Student: The target is 2-hydroxychromene-2-carboxylate isomerase from Streptomyces longispororuber: MSAPPAAPPRAAPRCYFSFRSPFSWLAWQEAAARHPELAARMEWVPFFDPDPLTARLVADRGGWSPFPDRPPGDDRVWEVPHLAYLAAARLGRGPDFLQAAFRAAFTRGLDLCDRAVVARVGRELGLDPAPLAHAADVPELRAHGLRALLDACADGVFSVPFFVHDHLRCFGLDRLDTFAALLPAPPPTPLSDRHQPAVSGRLRRSTA

The starting nanobody, numbered sequentially, is: EVQLVESGGGLVQAGGSLRLSCVASGIIVSKSFLAWYRQPPGNERDWVATIFYQYLLYADSVKGRFTVSRDNAKNTLYLQMNSLEPEDTATYYCWDGFYLIWGQGTLVTVSS

Predicted starting complex, target first:
Amino acid sequence: MSAPPAAPPRAAPRCYFSFRSPFSWLAWQEAAARHPELAARMEWVPFFDPDPLTARLVADRGGWSPFPDRPPGDDRVWEVPHLAYLAAARLGRGPDFLQAAFRAAFTRGLDLCDRAVVARVGRELGLDPAPLAHAADVPELRAHGLRALLDACADGVFSVPFFVHDHLRCFGLDRLDTFAALLPAPPPTPLSDRHQPAVSGRLRRSTA
Amino acid sequence: EVQLVESGGGLVQAGGSLRLSCVASGIIVSKSFLAWYRQPPGNERDWVATIFYQYLLYADSVKGRFTVSRDNAKNTLYLQMNSLEPEDTATYYCWDGFYLIWGQGTLVTVSS
Repeated sequence: MSAPPAAPPRAAPRCYFSFRSPFSWLAWQEAAARHPELAARMEWVPFFDPDPLTARLVADRGGWSPFPDRPPGDDRVWEVPHLAYLAAARLGRGPDFLQAAFRAAFTRGLDLCDRAVVARVGRELGLDPAPLAHAADVPELRAHGLRALLDACADGVFSVPFFVHDHLRCFGLDRLDTFAALLPAPPPTPLSDRHQPAVSGRLRRSTA
Repeated sequence: EVQLVESGGGLVQAGGSLRLSCVASGIIVSKSFLAWYRQPPGNERDWVATIFYQYLLYADSVKGRFTVSRDNAKNTLYLQMNSLEPEDTATYYCWDGFYLIWGQGTLVTVSS
């Protein structure tokens, strides 16, 4: 009779995230633990405070920057971890890098904007560390990062984690369950094309 | 300038309790991403517990025994440690995840 809702059935749901954001880390863990089918489909798109060159390119293309003010003296280069993620994703290792980098930042207290930390994450994953550590110097990855920021502008992203599918927009960890509940069923996928979600661990939270 | 100063460490018998304090300046603890880490002798720092708004997270090794909390009026983070075991012996550090600032640490020694 009637077709399923007309969400673009081939477009993956997206989560805009940042390695600066503890709520992005919690969203990664919660999606895997409580919504494994969503976690398997979701495209994780970096949202980061760009360097001056990339910020100018966003502005020149009609975008805007909703990035929060930095603390005084904060000269961290957020391209370092986020473009490393894009590099790992191109190798099919995006979920592995996301998990290891989130843990490095939030359960090991390491500075992901330090190229040596990114190299260490790469080595621990069995990846060549040099391309990851130097991803922010690669013009193609910088262009990819620019597209990610422009996509965030087009989707109305003002903070992270931010969930998007078609017309559905849900900001914040507290909206993850709502997003999962409102998401239409995926189209059938042949088994040979499936990817396993790369997640484990459970989050405990205190009720307010 | 952001500073974190831990206190409350000491020698305690196994099964005992201890409360650590971390007094912060230059940040507002109620709006911060704050955590306790510990470094056992000869080992790397291990994450212990995190408090961020209403979210409380614990390493599996301390769940049910440790409680992280804060007193916003005193701008102070606490770690209440109960049922202490010799394996809890470590230098305990307070950490701010936005500024990436560590305290100087306070030593906890748990004897059998």

Tutor: All structures and binding effects here are computed predictions, not measurements.

Student: Binder Gly97, in CDR3, has no steady target contact. Does the Gly97Gln variant retain less affinity than the starting design?

Tutor: No, it is predicted to hold much more, and becomes the running best. Gln97 hydrogen-bonds to the backbone of target Arg20 and rests against Pro22 and Phe106, while nearby contacts rearrange. It probably fills space that glycine leaves empty and anchors the loop with its amide.

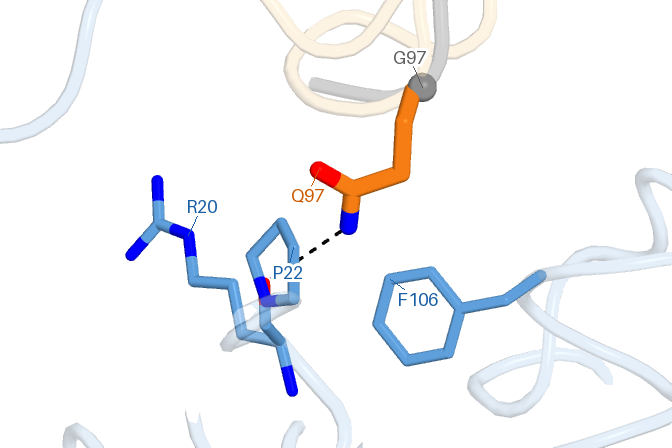
Gly97Gln beside target Arg20, Pro22 and Phe106, with the old side chain gray, the new one orange and target residues blue. In every panel, a dashed line is a polar contact in that particular model; a bond that most other predictions lack is treated as absent in the text.

Student: Binder Gln54, in CDR2, also lacks a steady contact. Does Gln54Glu make the binder stick better?

Tutor: No, predicted binding is worse. Glu54 finds no lasting partner either, and the pose shifts. The added negative charge may be responsible, but the contacts don't explain the loss.

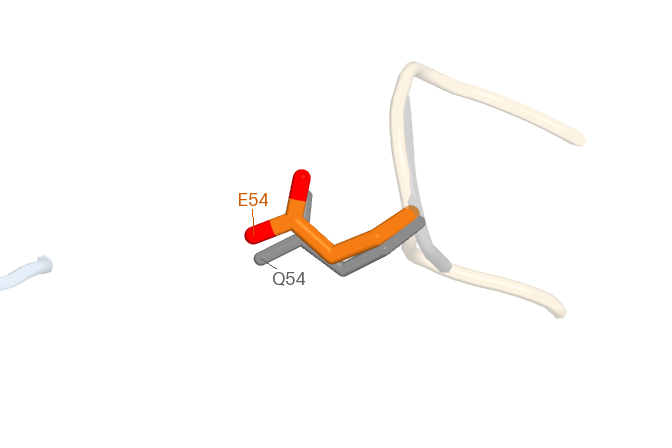
Gln54Glu, with no target residue close enough to be drawn.

Student: Binder Phe52, in CDR2, lies against target Pro22, Phe23 and Leu26. What happens to binding with Phe52Leu?

Tutor: It gets much weaker in the prediction, and no reliable binding arrangement emerges. Leucine is still hydrophobic, but this helical patch may need the broad, flat face of a ring.

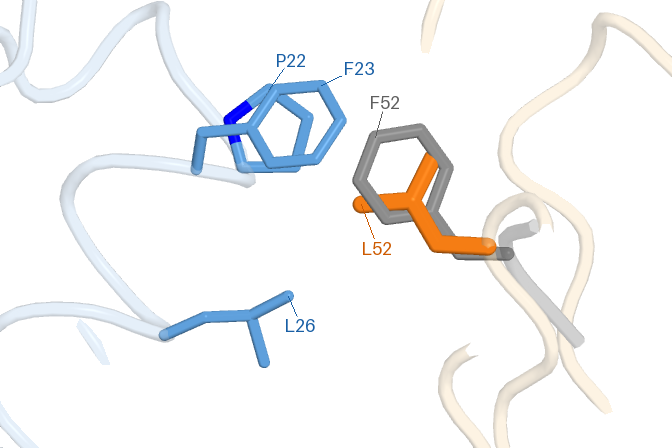
Phe52Leu beside target Pro22, Phe23 and Leu26.

Student: Binder Phe33, in CDR1, touches target Pro22, Trp25 and Phe106. Does Phe33Tyr retain less affinity than the running best?

Tutor: No, it holds more in the model, so the edit is carried forward. Tyr33 keeps those contacts and adds a hydrogen bond to Trp25, although binder Leu57 loses touch with that residue. The gain likely comes from placing a hydroxyl near a polar partner without giving up the ring.

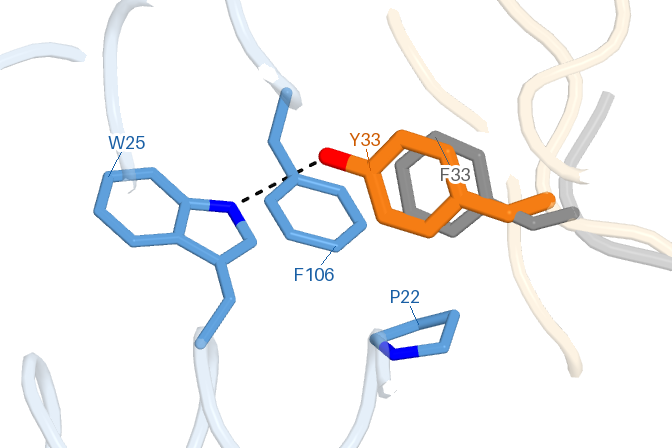
Phe33Tyr beside target Pro22, Trp25 and Phe106.

Student: Binder Phe98, in CDR3, leans on target Arg20, and its backbone hydrogen-bonds to Arg76. Does Phe98Ser help the binder stick?

Tutor: Yes, it improves predicted binding and joins Gly97Gln and Phe33Tyr in the running best. Ser98 gives up the Arg20 contact but keeps the backbone bond, which needs no particular side chain. A small polar residue may suit these arginine-bearing loops better than a bulky hydrophobic one.

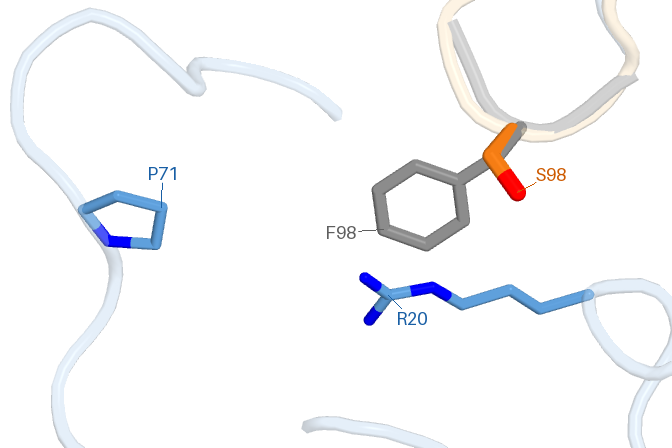
Phe98Ser beside target Arg20 and Pro71.

Student: Binder Tyr33 now touches target Pro22, Trp25 and Phe106, hydrogen-bonding to Trp25 and the Phe106 backbone. What happens with Tyr33Asn?

Tutor: Predicted binding falls sharply. Asn33 reaches only Pro22, and binder Gln97 loses its own contact with that proline. Neighbouring binder residues pick up contacts, apparently without compensating. Asparagine can form hydrogen bonds, but it seems too short to reach tyrosine's partners and has no ring to set against them.

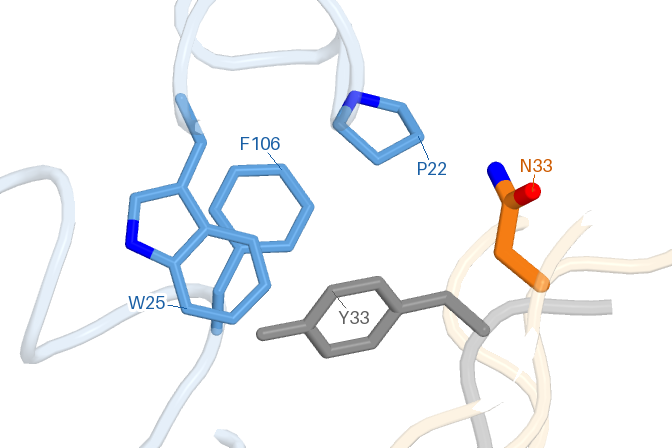
Tyr33Asn beside target Pro22, Trp25 and Phe106.

Student: Binder Tyr55, in CDR2, meets target Leu26 and Leu173. Does Tyr55Met retain less affinity than the running best?

Tutor: Yes, it is expected to retain far less. Met55 keeps Leu26 but loses Leu173, and the hydrogen bond from binder Tyr33 to target Trp25 disappears. A flexible chain may support this part of the interface less well than a rigid ring.

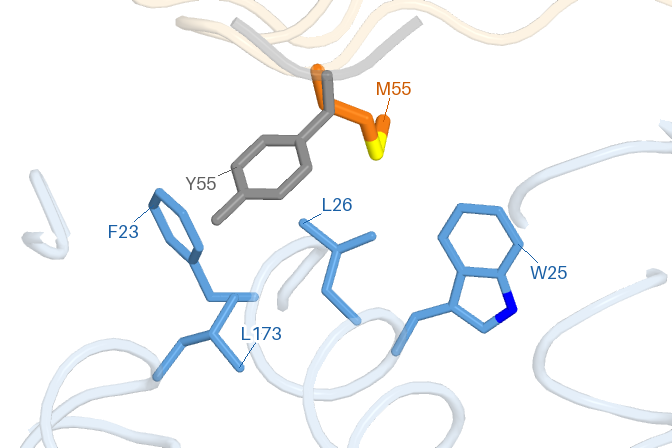
Tyr55Met beside target Phe23, Trp25, Leu26 and Leu173.

Student: Binder Trp95, in CDR3, sits against target Gly109. Does Trp95Ser make the binder stick better?

Tutor: No, it makes predicted binding much worse, leaving the binder without a convincing placement. Glycine has no side chain, so a large ring can lie close to the backbone there. Serine probably leaves a gap, and may also remove support for the binder's own loop.

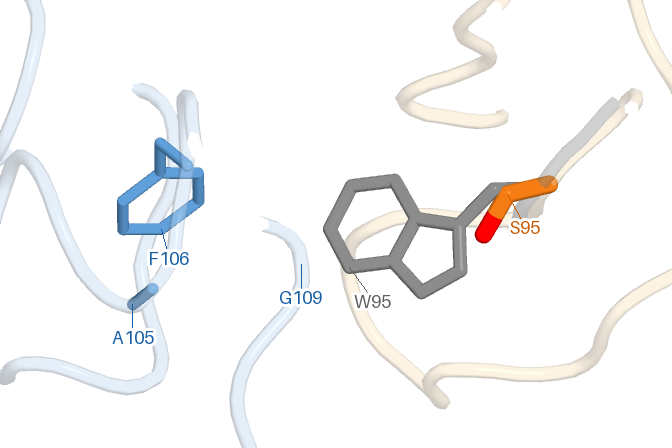
Trp95Ser, laid onto the earlier design's pose, beside target Ala105, Phe106 and Gly109.

Student: Back at binder Phe52, against target Pro22, Phe23 and Leu26, what happens if we go with Phe52Met?

Tutor: Modelled binding gets much weaker. Met52 still reaches all three, but binder Tyr33 moves toward target Phe23, losing its packing with Trp25 and Phe106 and its hydrogen bond to Trp25. Binder Trp47 gains contacts, to no apparent benefit. Together with the leucine result, this suggests that the ring's shape matters, perhaps partly by keeping Tyr33 in place.

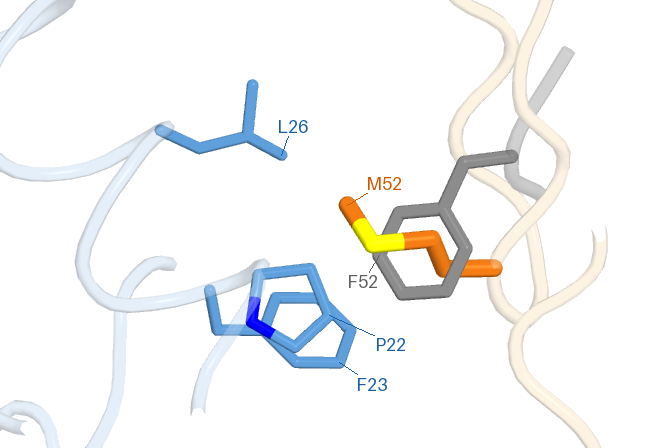
Phe52Met beside target Pro22, Phe23 and Leu26.

Student: Take binder Trp95 again, on target Gly109. Does Trp95Arg retain less affinity than the running best?

Tutor: Yes, far less is predicted, and the complex has no trustworthy arrangement. Arginine is long, but also flexible and charged. Since neither it nor serine substitutes, the position seems to need tryptophan's broad, largely nonpolar surface.

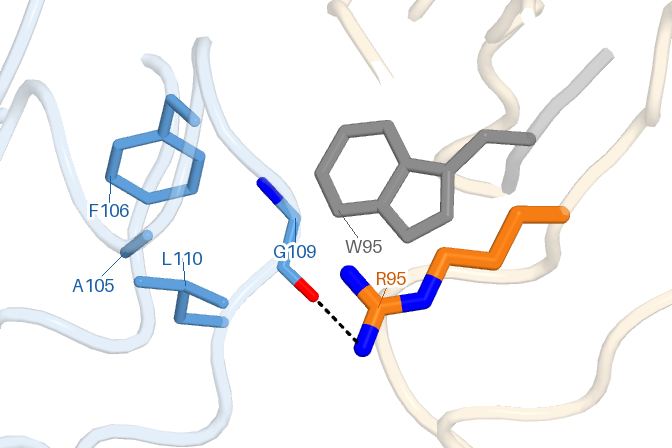
Trp95Arg beside target Ala105, Phe106, Gly109 and Leu110.

Student: Binder Thr50, in CDR2, only grazes target Phe106. Does Thr50Pro improve the binder's grip?

Tutor: No, computed binding is much worse. Pro50 has no steady target contact. Binder Tyr37 gains a hydrogen bond to the backbone of target Thr107, but binder Tyr33 loses its bond to Trp25. Proline restricts the backbone and removes its NH, so it may distort the strand beside Tyr33.

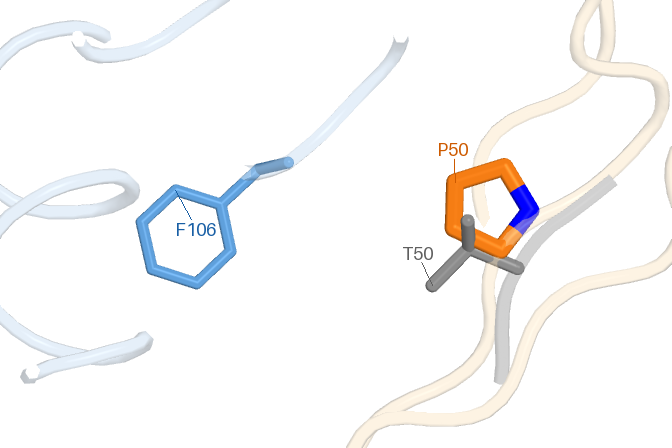
Thr50Pro beside target Phe106.

Student: Binder Gln97 bonds to the backbone of target Arg20 and touches Pro22 and Phe106. What happens with Gln97Met?

Tutor: Binding is predicted to weaken greatly, and the binder's position becomes uncertain. Methionine has a similar length but lacks the amide. That suggests filling the space is not enough, and that the hydrogen bond matters.

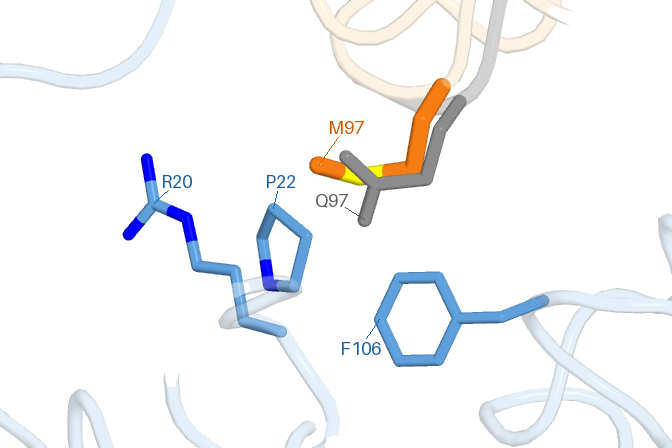
Gln97Met beside target Arg20, Pro22 and Phe106.

Student: Starting from that same glutamine and its contacts, does Gln97Val retain less affinity than the running best?

Tutor: Yes, it retains far less in the model. Val97 touches only target Phe106, and the salt bridge from binder Glu44 to target Arg120 is lost too. Short, branched and nonpolar, valine appears to offer neither the reach nor the hydrogen bonding this site favors.

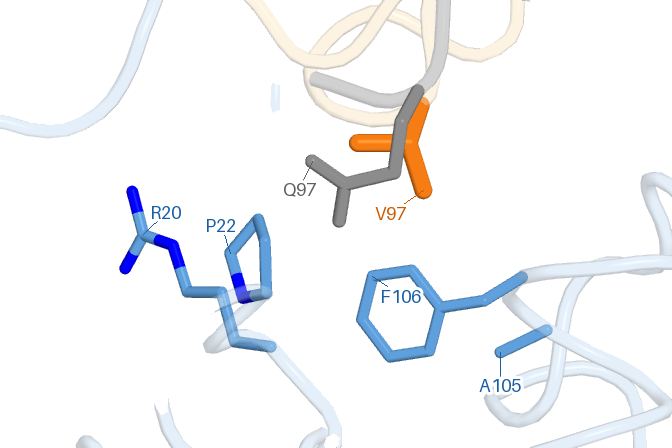
Gln97Val beside target Arg20, Pro22, Ala105 and Phe106.

Student: Returning to binder Tyr55, against target Leu26 and Leu173, does Tyr55His make the binder stick better?

Tutor: No, predicted binding stays roughly where it was, and the running best keeps tyrosine. His55 touches Leu26 but not Leu173. Methionine loses that same contact and fares far worse, so Leu173 alone is unlikely to explain the methionine result. A flat ring against Leu26 looks more important.

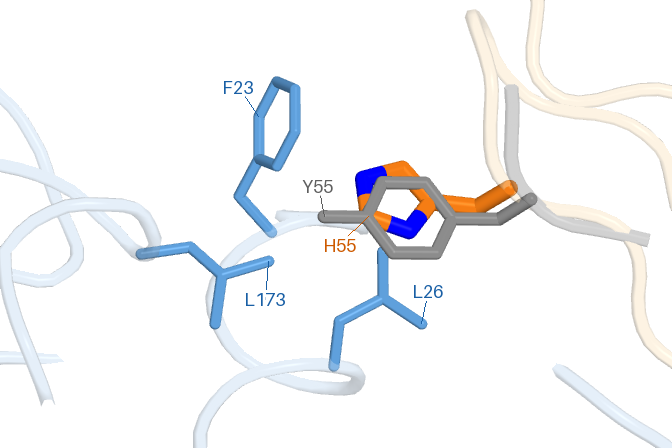
Tyr55His beside target Phe23, Leu26 and Leu173.

Student: Binder Thr50 still has just its faint contact with target Phe106. What happens if we go with Thr50Leu?

Tutor: Expected binding drops steeply. Leu50 only brushes target Trp25. Binder Tyr55 gains a contact with Phe23, but Tyr33 loses its bond to Trp25, Phe52 loses Leu26, and Gln97 loses Pro22. The larger side chain may crowd its neighbours. Both leucine and proline disturb Tyr33, suggesting that threonine's role is to support the surrounding residues.

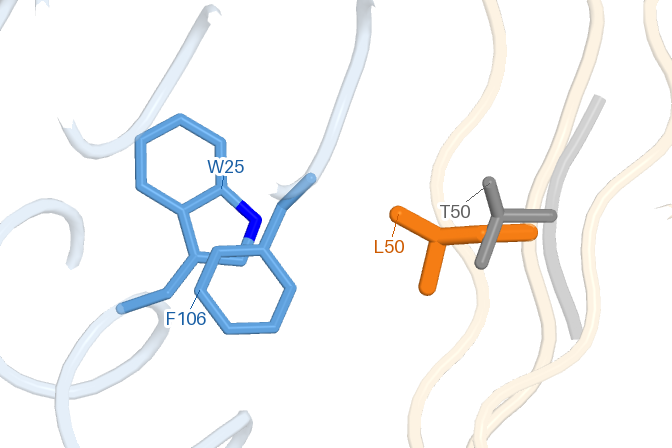
Thr50Leu beside target Trp25 and Phe106.

Student: Binder Leu100, in CDR3, rests against target Asp111. Does Leu100His retain less affinity than the running best?

Tutor: Yes, it is predicted to retain less. His100 keeps the Asp111 contact and adds target Leu110, so the contacts don't explain the decline. A polar ring may fit this spot less comfortably than leucine.

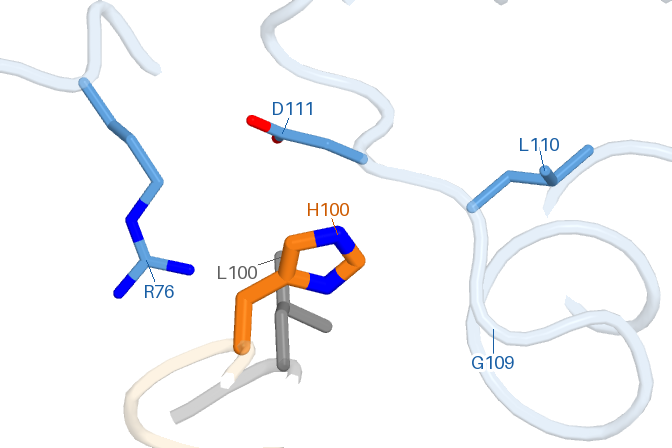
Leu100His beside target Arg76, Gly109, Leu110 and Asp111.

Student: Which design comes out best overall?

Tutor: The one carrying Phe33Tyr/Gly97Gln/Phe98Ser. It is predicted to bind far better than the start, with a confidently modelled interface. Its sequence is: EVQLVESGGGLVQAGGSLRLSCVASGIIVSKSYLAWYRQPPGNERDWVATIFYQYLLYADSVKGRFTVSRDNAKNTLYLQMNSLEPEDTATYYCWDQSYLIWGQGTLVTVSS

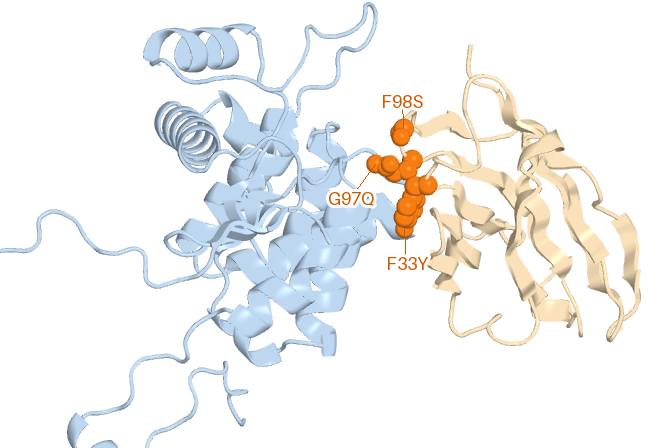
The whole final complex, with the target pale blue, the binder pale orange and the side chains that differ from the start shown as orange spheres.

Student: So what does this target want from a binder?

Tutor: The predictions favor aromatic rings over the helical surface formed by target Pro22, Phe23, Trp25, Leu26 and Phe106. On the binder, that means tyrosine at 33, for both packing and hydrogen bonding, phenylalanine at 52, and tyrosine or histidine at 55.

Toward the target's loops, they favor tryptophan at 95 against Gly109, glutamine at 97 to reach the Arg20 backbone, and a small polar serine at 98, whose backbone bonds to Arg76. Leucine is preferred to histidine at 100, and threonine is worth keeping at 50 despite its slight contact.

Binder Tyr37, Trp47 and Tyr53 also line the modelled interface, and Glu44 pairs with target Arg120, but no variant tests them.

The predictions argue against replacing the rings at 33, 52, 55 and 95 with small or flexible side chains, even hydrophobic ones. They also disfavor nonpolar residues at 97, proline or leucine at 50, and glutamate at 54.